# A nanobody interface with a DUF1292 domain-containing protein

The starting design is a 126-residue nanobody that lies across the strands of its target, a DUF1292 domain-containing protein from Paenibacillaceae, and reaches the neighbouring helices with CDR3. All structures and outcomes here are computed, and none has been tested by experiment.

Target sequence: MEIVILEAQMSRDADGYVGTVRFEAKGHSQPYELTLHSKSGEDWGYSLLFYGKSGVESEIMAVEERLEEDDELFDKLVGAALESMNPEPS

Starting design: QVQLQESGGGLVQPGSSLRLSCAASGFTFDYIYMHWVRQAPGKGPEWVSIISGDDGTANYATSVKGRFSISRDNPSKTLYLQMNSLRPEDSAVYYCARNASDSGRDYIASFGAAYRGQGTQVTVSS

The two are predicted to dock like this:
Amino acid sequence: MEIVILEAQMSRDADGYVGTVRFEAKGHSQPYELTLHSKSGEDWGYSLLFYGKSGVESEIMAVEERLEEDDELFDKLVGAALESMNPEPS
Amino acid sequence: QVQLQESGGGLVQPGSSLRLSCAASGFTFDYIYMHWVRQAPGKGPEWVSIISGDDGTANYATSVKGRFSISRDNPSKTLYLQMNSLRPEDSAVYYCARNASDSGRDYIASFGAAYRGQGTQVTVSS
């Protein structure tokens, strides 16, 4: 499964980090939005949703499984968001 | 046998406030991260907010930050979303959701029905 990053954003405030990565999975019907969050920037949680409109459930389940199994891919997505960061006063 | 029940939605005017509730059962509520996700007609789901299981630290989508407040009451196994300064674009079905895993990485595994309730409708209309 080939992942192509479309956009990445990250912001930080006193409550921590919240970011968004929009990407495509080659052969899938819809792009995805990964929302990332962390208090410290070291441990990351995420929410994986369809971007725009709802797509094929079996396809998003496959992406989620890949993100759980592939730490290098997950770290790449986090890294893309961090590189785009829009700092806020803290 | 995870069960989540959302309530508190309604039809309100712009600028109004609403408080959503989510009653949880069938899992260990006290340490699991909880989320709110919303879905407007014809659109994909949108993540709204998360609250941590350990210290109640919360994060919000940029579109709602400063207007919405997530909270939880662990003894009653209830999650809340206080929504202030409501706008027409906040109109959606609101779902509470739990993490797909009880372990250290908190996440929603693809907005699947096994991890969310039936939703409560919020309509903001002038």
């Amino acid at each position: 499964m080939e992942i192509v990053i479309l956009e990445a954003q990250m912001s930080r405030d006193a409550d921590g980090y919240v970011g968004t990565v929009r990407f495509e999975a080659k052969g899938h019907s819809q792009p995805y939005e990964l929302t990332l969050h962390s208090k410290s920037g070291e441990d990351w949680g995420y929410s994986l949703l369809f971007y725009g409109k709802s797509g094929v459930e079996s396809e998003i389940m496959a992406v989620e499984e890949r993100l759980e199994e592939d730490d290098e891919l997950f770290d790449k997505l986090v890294g893309a968001a961090l590189e785009s960061m829009n700092p806020e006063p803290s | 046998q995870v069960q989540l029940q959302e309530s508190g939605g309604g039809l309100v005017q712009p600028g109004s406030s609403l408080r959503l509730s989510c009653a949880a059962s069938g899992f260990t509520f006290d340490y699991i991260y909880m989320h709110w996700v919303r879905q407007a007609p014809g659109k994909g789901p949108e993540w709204v907010s998360i609250i941590s299981g350990d210290d109640g630290t919360a994060n919000y989508a940029t579109s709602v930050k400063g207007r919405f407040s997530i909270s939880r009451d662990n003894p009653s196994k209830t999650l809340y979303l206080q929504m202030n300064s409501l706008r027409p674009e906040d109109s959606a079905v609101y779902y509470c959701a739990r993490n797909a895993s009880d372990s250290g990485r908190d996440y929603i595994a693809s907005f699947g029905a096994a991890y969310r309730g039936q939703g409560t409708q919020v309509t903001v209309s002038s």

Numbering is sequential along each chain and follows no antibody scheme. In the binder's framework, Gln39 and Gly44 hydrogen-bond to target Ser54 and Gly52, Pro45 and Trp47 rest on the strands, and Lys65 pairs with target Asp13. CDR2 sits around target His37. In CDR3, Asp106 and Ile108 make backbone hydrogen bonds with target Tyr46, while Arg105 forms a salt bridge with target Asp71. Every swap below is in the binder.

(1) Tyr107 to Trp ranks about level with the starting design. The tyrosine lies against target Tyr46 and Glu68 and hydrogen-bonds to the latter, whereas the larger indole only grazes Tyr46. The tyrosine's contacts therefore seem dispensable in this pose, and the starting design is retained.

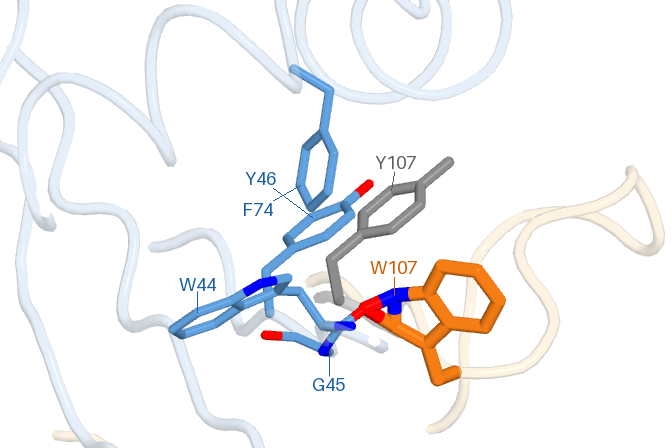
Tyr107 to Trp near target Trp44, Tyr46 and Phe74, with the old binder laid onto the new pose, the old side chain gray, the new one orange and target residues blue. In every panel, a dashed line is a polar contact in that particular model; some don't hold up in repeat predictions, and the text doesn't count them.

(2) Ala58 to Thr, Asp106 to Gly and Gly112 to Thr together leave predicted binding essentially unchanged. Gly106 keeps the backbone bond with target Tyr46, which needs no side chain, but loses the aspartate's bond to Gly45. Thr112 settles against target Glu57, Thr58 in CDR2 has no lasting partner, and binder Ala109 leaves target Glu64.

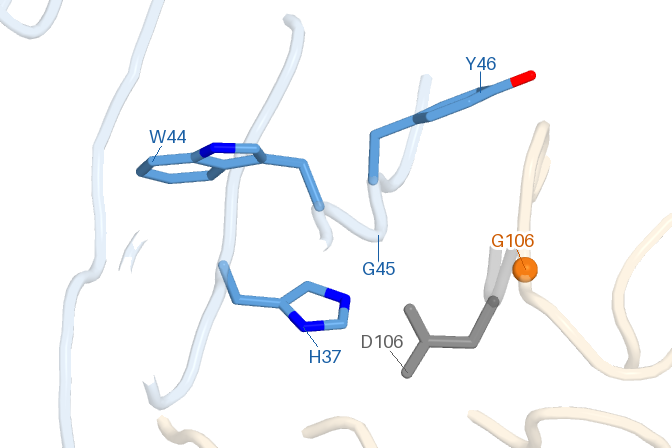
Asp106 to Gly beside target Trp44, Gly45 and Tyr46.

(3) A mutant combining Asp106 to Tyr, Tyr107 to Ser and Gly112 to Thr is neither superior nor inferior by the score. Tyr106 lies against target Tyr46, Glu68 and Phe74 and hydrogen-bonds to Asp71, while Ser107 takes over backbone pairing with Tyr46. Thr112 meets target Met61. Positions 106 and 107 appear to trade roles without net benefit.

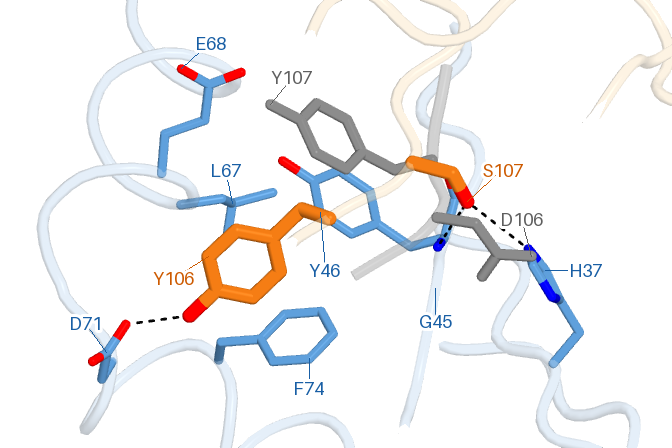
Asp106 to Tyr and Tyr107 to Ser near target Tyr46, Glu68, Asp71 and Phe74, with the old binder overlaid on the new pose.

(4) With Ile108 to Leu, the ranking hardly moves. The pose shifts, and position 108 exchanges its backbone bond to target Tyr46 and contact with Ser47 for packing among Tyr46, Glu68 and Phe74. Binder Asp106 loses its backbone pairing and Tyr107 its packing, which may offset the leucine's new contacts.

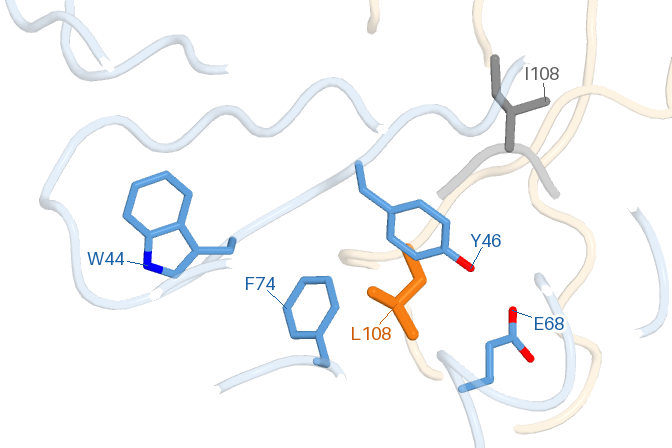
Ile108 to Leu among target Tyr46, Glu68 and Phe74, with the old binder overlaid on the new pose.

(5) The mutant with Asp106 to Leu, Ile108 to Phe and Ala109 to Asn is predicted to bind about as tightly as the start. Neither new hydrophobic residue finds a firm seat, and both positions lose their backbone bonds to target Tyr46. The amide of Asn109 hydrogen-bonds to target Glu64, where alanine only packed, and perhaps compensates.

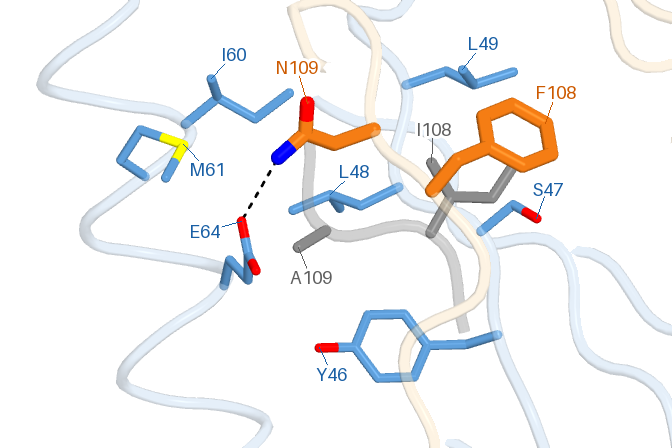
Ile108 to Phe and Ala109 to Asn near target Tyr46, Ser47, Leu48 and Glu64.

(6) Tyr107 to Phe makes no appreciable difference to the score. Without its hydroxyl the ring cannot hydrogen-bond to target Glu68, and it only brushes Tyr46. Binder Asp106 also loses its backbone pairing. The contacts do not explain why these losses cost so little.

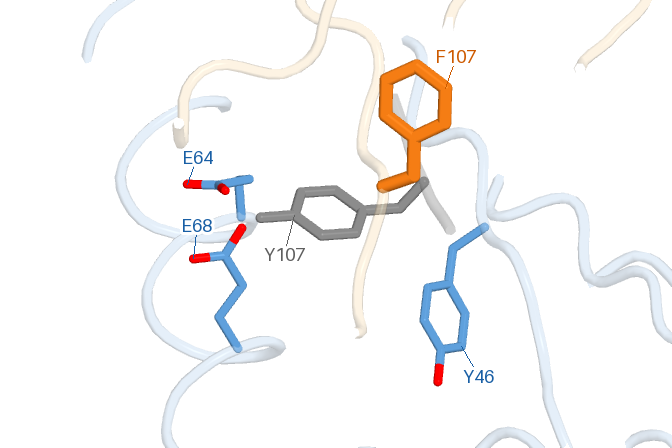
Tyr107 to Phe with target Tyr46, Glu64 and Glu68.

(7) Asp106 to Glu, Tyr107 to Arg and Ser110 to Gly give a mutant that ranks alongside the start. In a shifted pose, Arg107 lies against target Tyr46, Glu68 and Phe74, and Gly110 trades the serine's contact with Ile60 for a backbone bond to Leu48. Glu106 has no stable partner and binder Arg105 loses its salt bridge, so gains and losses plausibly cancel.

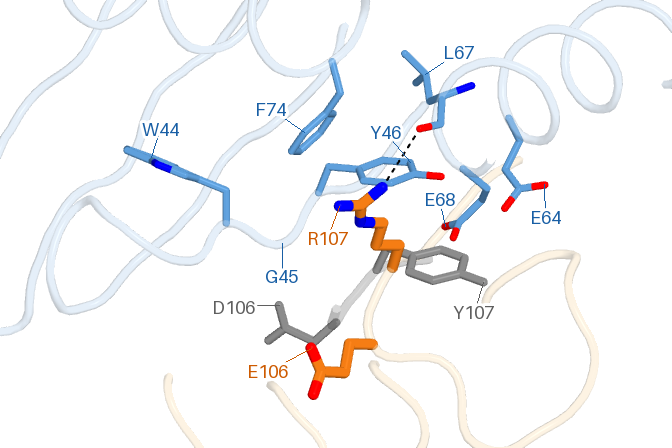
Tyr107 to Arg and Asp106 to Glu near target Tyr46, Glu68 and Phe74.

(8) Ile50 to Thr, Asn59 to Lys and Ser110 to Trp are together predicted neither to strengthen nor to weaken binding. In CDR2, the smaller Thr50 lets go of target His37, while Lys59 keeps His37 but loses Val18. Trp110 contacts target Leu49 instead of Ile60, and binder Lys65 gains a salt bridge to target Asp15. The start remains the best design so far.

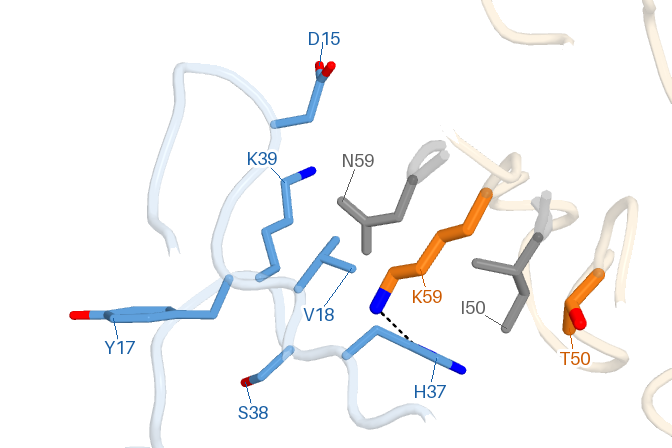
Asn59 to Lys and Ile50 to Thr near target Asp15, Val18 and His37.

(9) With Ala109 to Asn, Ser110 to Thr and Gly112 to Thr, the mutant ranks far higher and becomes the best design so far. Position 109, formerly against target Glu64, now pairs its backbone with Tyr46 and Leu48. Thr110 keeps the contact with target Ile60, adds Leu48 and hydrogen-bonds to Glu64, as suits a side chain bearing both methyl and hydroxyl groups. Thr112 rests on target Glu57, and binder Val37 and Trp47 close onto target Leu49. CDR3 seems to have found a better register along the strand. Asn109 and Thr112 each appeared earlier in mutants of unchanged rank, but Thr110 is not tested alone, so the gain belongs to the combination.

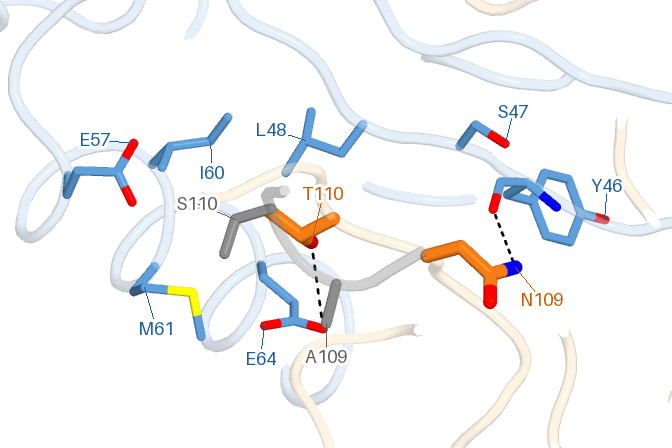
Ser110 to Thr and Ala109 to Asn with target Tyr46, Leu48, Ile60 and Glu64.

(10) Asn59 to Tyr is predicted to strengthen binding and is carried forward. In the preceding design the asparagine contacts only target His37. The tyrosine spreads over target Val18, His37 and Ser38 and hydrogen-bonds to the backbone of Lys39. A broad ring with a polar tip probably covers this strand surface better than a short amide.

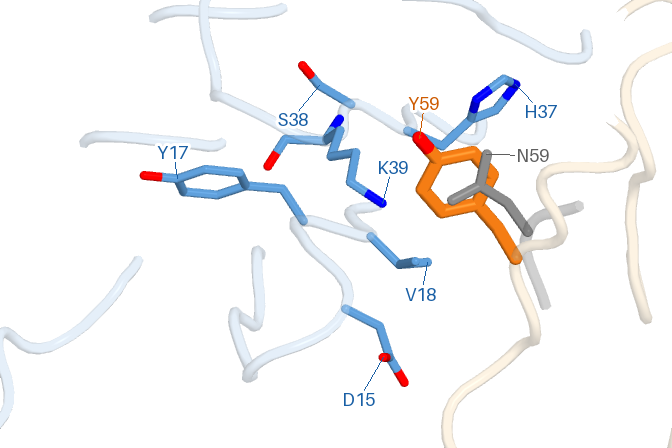
Asn59 to Tyr with target Val18, His37, Ser38 and Lys39.

(11) The combination of Asp102 to Pro, Asp106 to Gly and Ala113 to Pro is inferior by the score and is dropped. Position 102 stays clear of the target, and Gly106 gains only a glancing contact with target Trp44. Ala113 makes a backbone hydrogen bond to target Glu57, which disappears with proline, a residue lacking an amide hydrogen. That loss is a plausible cause, though this mutant does not isolate it.

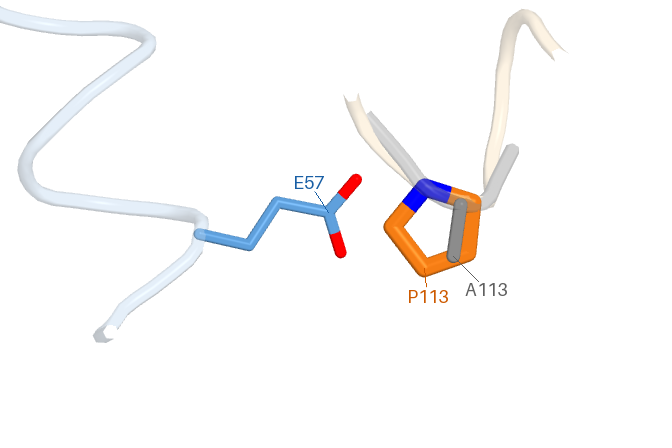
Ala113 to Pro beside target Glu57.

(12) A mutant carrying Tyr107 to Ile, Ile108 to Leu and Ala113 to Arg is predicted to bind more weakly than the best design so far. Position 107 abandons its backbone pairing with target Tyr46 for the helix at Ile60, Met61 and Glu64. Position 108 moves from target Tyr46, Glu64 and Glu68 to Leu48 and Leu49, and Arg113 loses the bond to Glu57. The loop appears to slip out of register, but no single swap can be blamed.

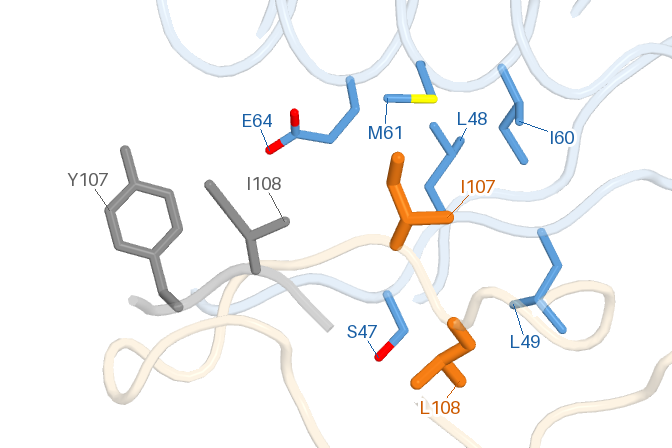
Ile108 to Leu and Tyr107 to Ile near target Leu48, Leu49, Ile60 and Glu64, with the old binder overlaid on the new pose.

(13) Ser101 to Gly leaves the ranking much as it was and is not kept. Neither residue holds a steady contact from this CDR3 position, which fits the outcome, although binder Ile108 loses touch with target Glu68.

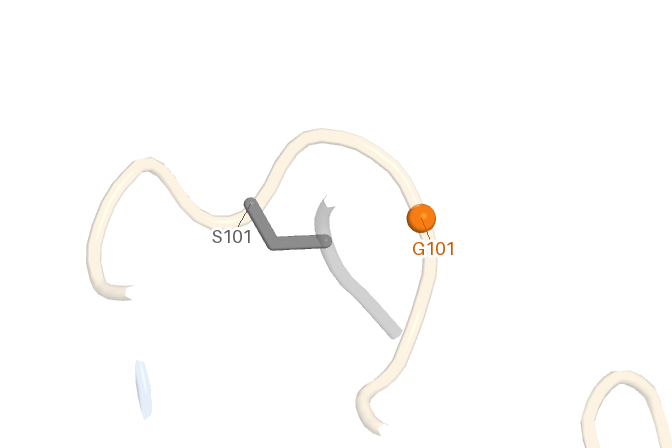
Ser101 to Gly, with no target residue near enough to be drawn.

(14) His35 to Gln, Asp102 to Pro and Asp106 to Gly yield a mutant that is superior by the score, and all three are carried forward. In CDR1, the histidine scarcely reaches target Ser47, whereas the flexible glutamine hydrogen-bonds to it. Positions 102 and 106 have no lasting contacts before or after, but their swaps could shape the loop or ease repulsion from this acidic target. The contributions cannot be separated.

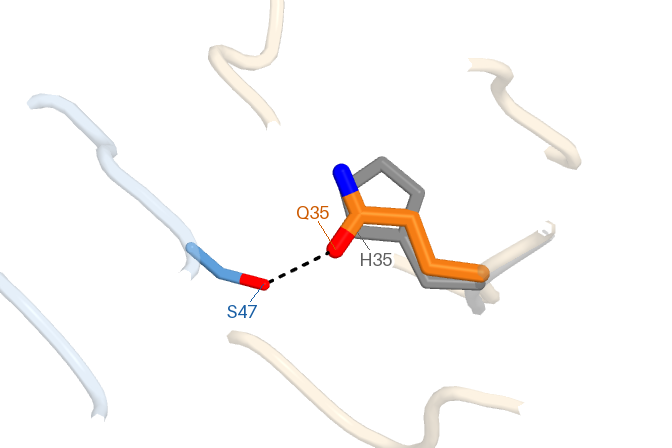
His35 to Gln beside target Ser47.

(15) With Ile32 to Tyr, Gly56 to Ser and Ala113 to Pro, the mutant ranks lower than the best design so far. Positions 32 in CDR1 and 56 in CDR2 make no stable contact in either form. Pro113 again forfeits the bond to target Glu57, while binder Tyr33 and Trp47 release target His37 and Ser47, respectively. Suspicion falls on the proline shared with mutant 11.

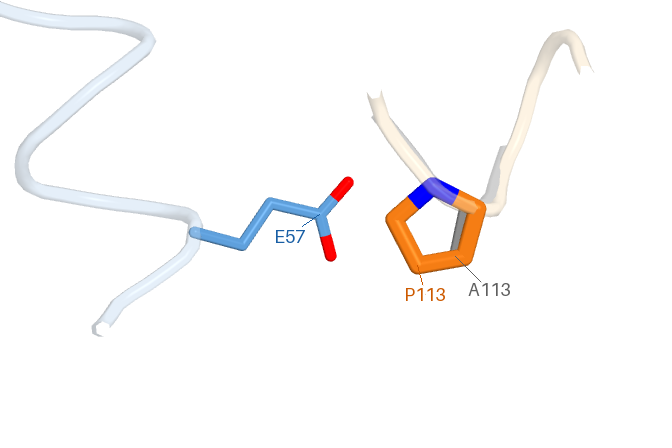
Ala113 to Pro, shown with target Glu57.

(16) Ala113 to Pro alone is predicted to weaken binding, so alanine stays. The backbone bond to target Glu57 vanishes, binder Trp47 leaves target Ser47, and binder Ile108 leaves target Leu67. New contacts, including a hydrogen bond from binder Thr112 to Glu57, do not make up the difference. Proline is thus sufficient to lower the rank, probably through its missing amide hydrogen or its constrained backbone.

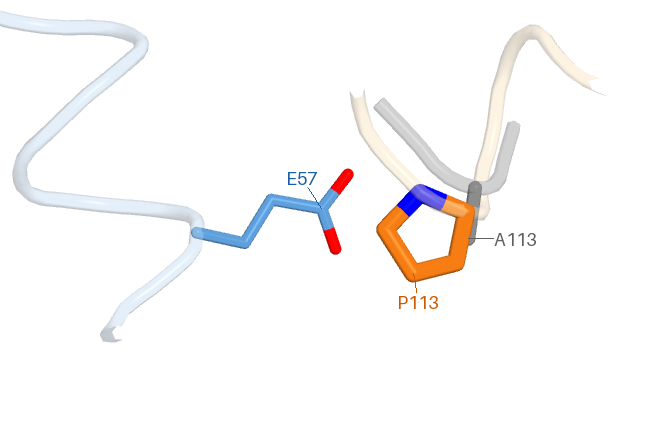
The single swap Ala113 to Pro next to target Glu57.

The best design overall is mutant 14, which ranks far higher than the start and has a confidently predicted interface. It carries His35 to Gln, Asn59 to Tyr, Asp102 to Pro, Asp106 to Gly, Ala109 to Asn, Ser110 to Thr and Gly112 to Thr.

Final design: QVQLQESGGGLVQPGSSLRLSCAASGFTFDYIYMQWVRQAPGKGPEWVSIISGDDGTAYYATSVKGRFSISRDNPSKTLYLQMNSLRPEDSAVYYCARNASPSGRGYINTFTAAYRGQGTQVTVSS

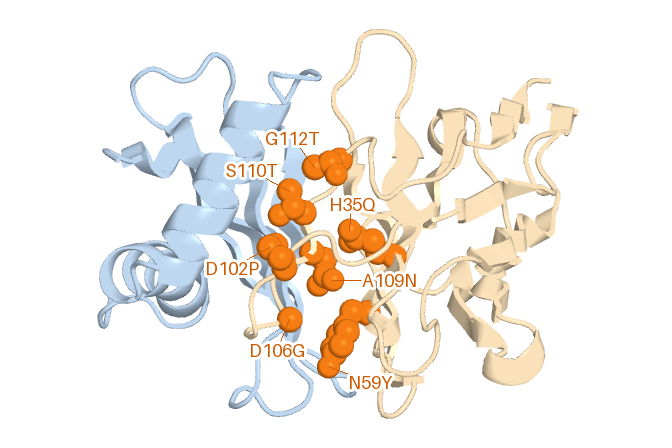
The final complex, with the target pale blue, the binder pale orange and side chains that differ from the start as orange spheres.

Against this target, the predictions favor a CDR3 whose backbone pairs with the strand at target Tyr46 and Leu48, here through binder positions 107, 109 and 111. This arrangement accompanies Asn109, Thr110 and Thr112 as a set, with the small, partly polar Thr110 bridging target Leu48, Ile60 and Glu64. An aliphatic residue at binder position 108 fills the space among target Tyr46, Leu67 and Phe74, and Arg105 supplies a positive charge for target Asp71.

On the strand surface, the predictions favor tyrosine at binder position 59 and, less certainly, a hydrogen-bonding amide at 35. Hydrophobic framework residues Val37, Pro45 and Trp47 cover target Leu49, and binder Lys65 meets target Asp13 and Asp15, although none of these framework positions is varied. Simply exchanging aromatic rings at 107 brings no predicted gain in the starting pose. The changes to avoid are proline at 113, where the backbone bonds to target Glu57, and combinations of swaps that pull CDR3 out of register with the strand.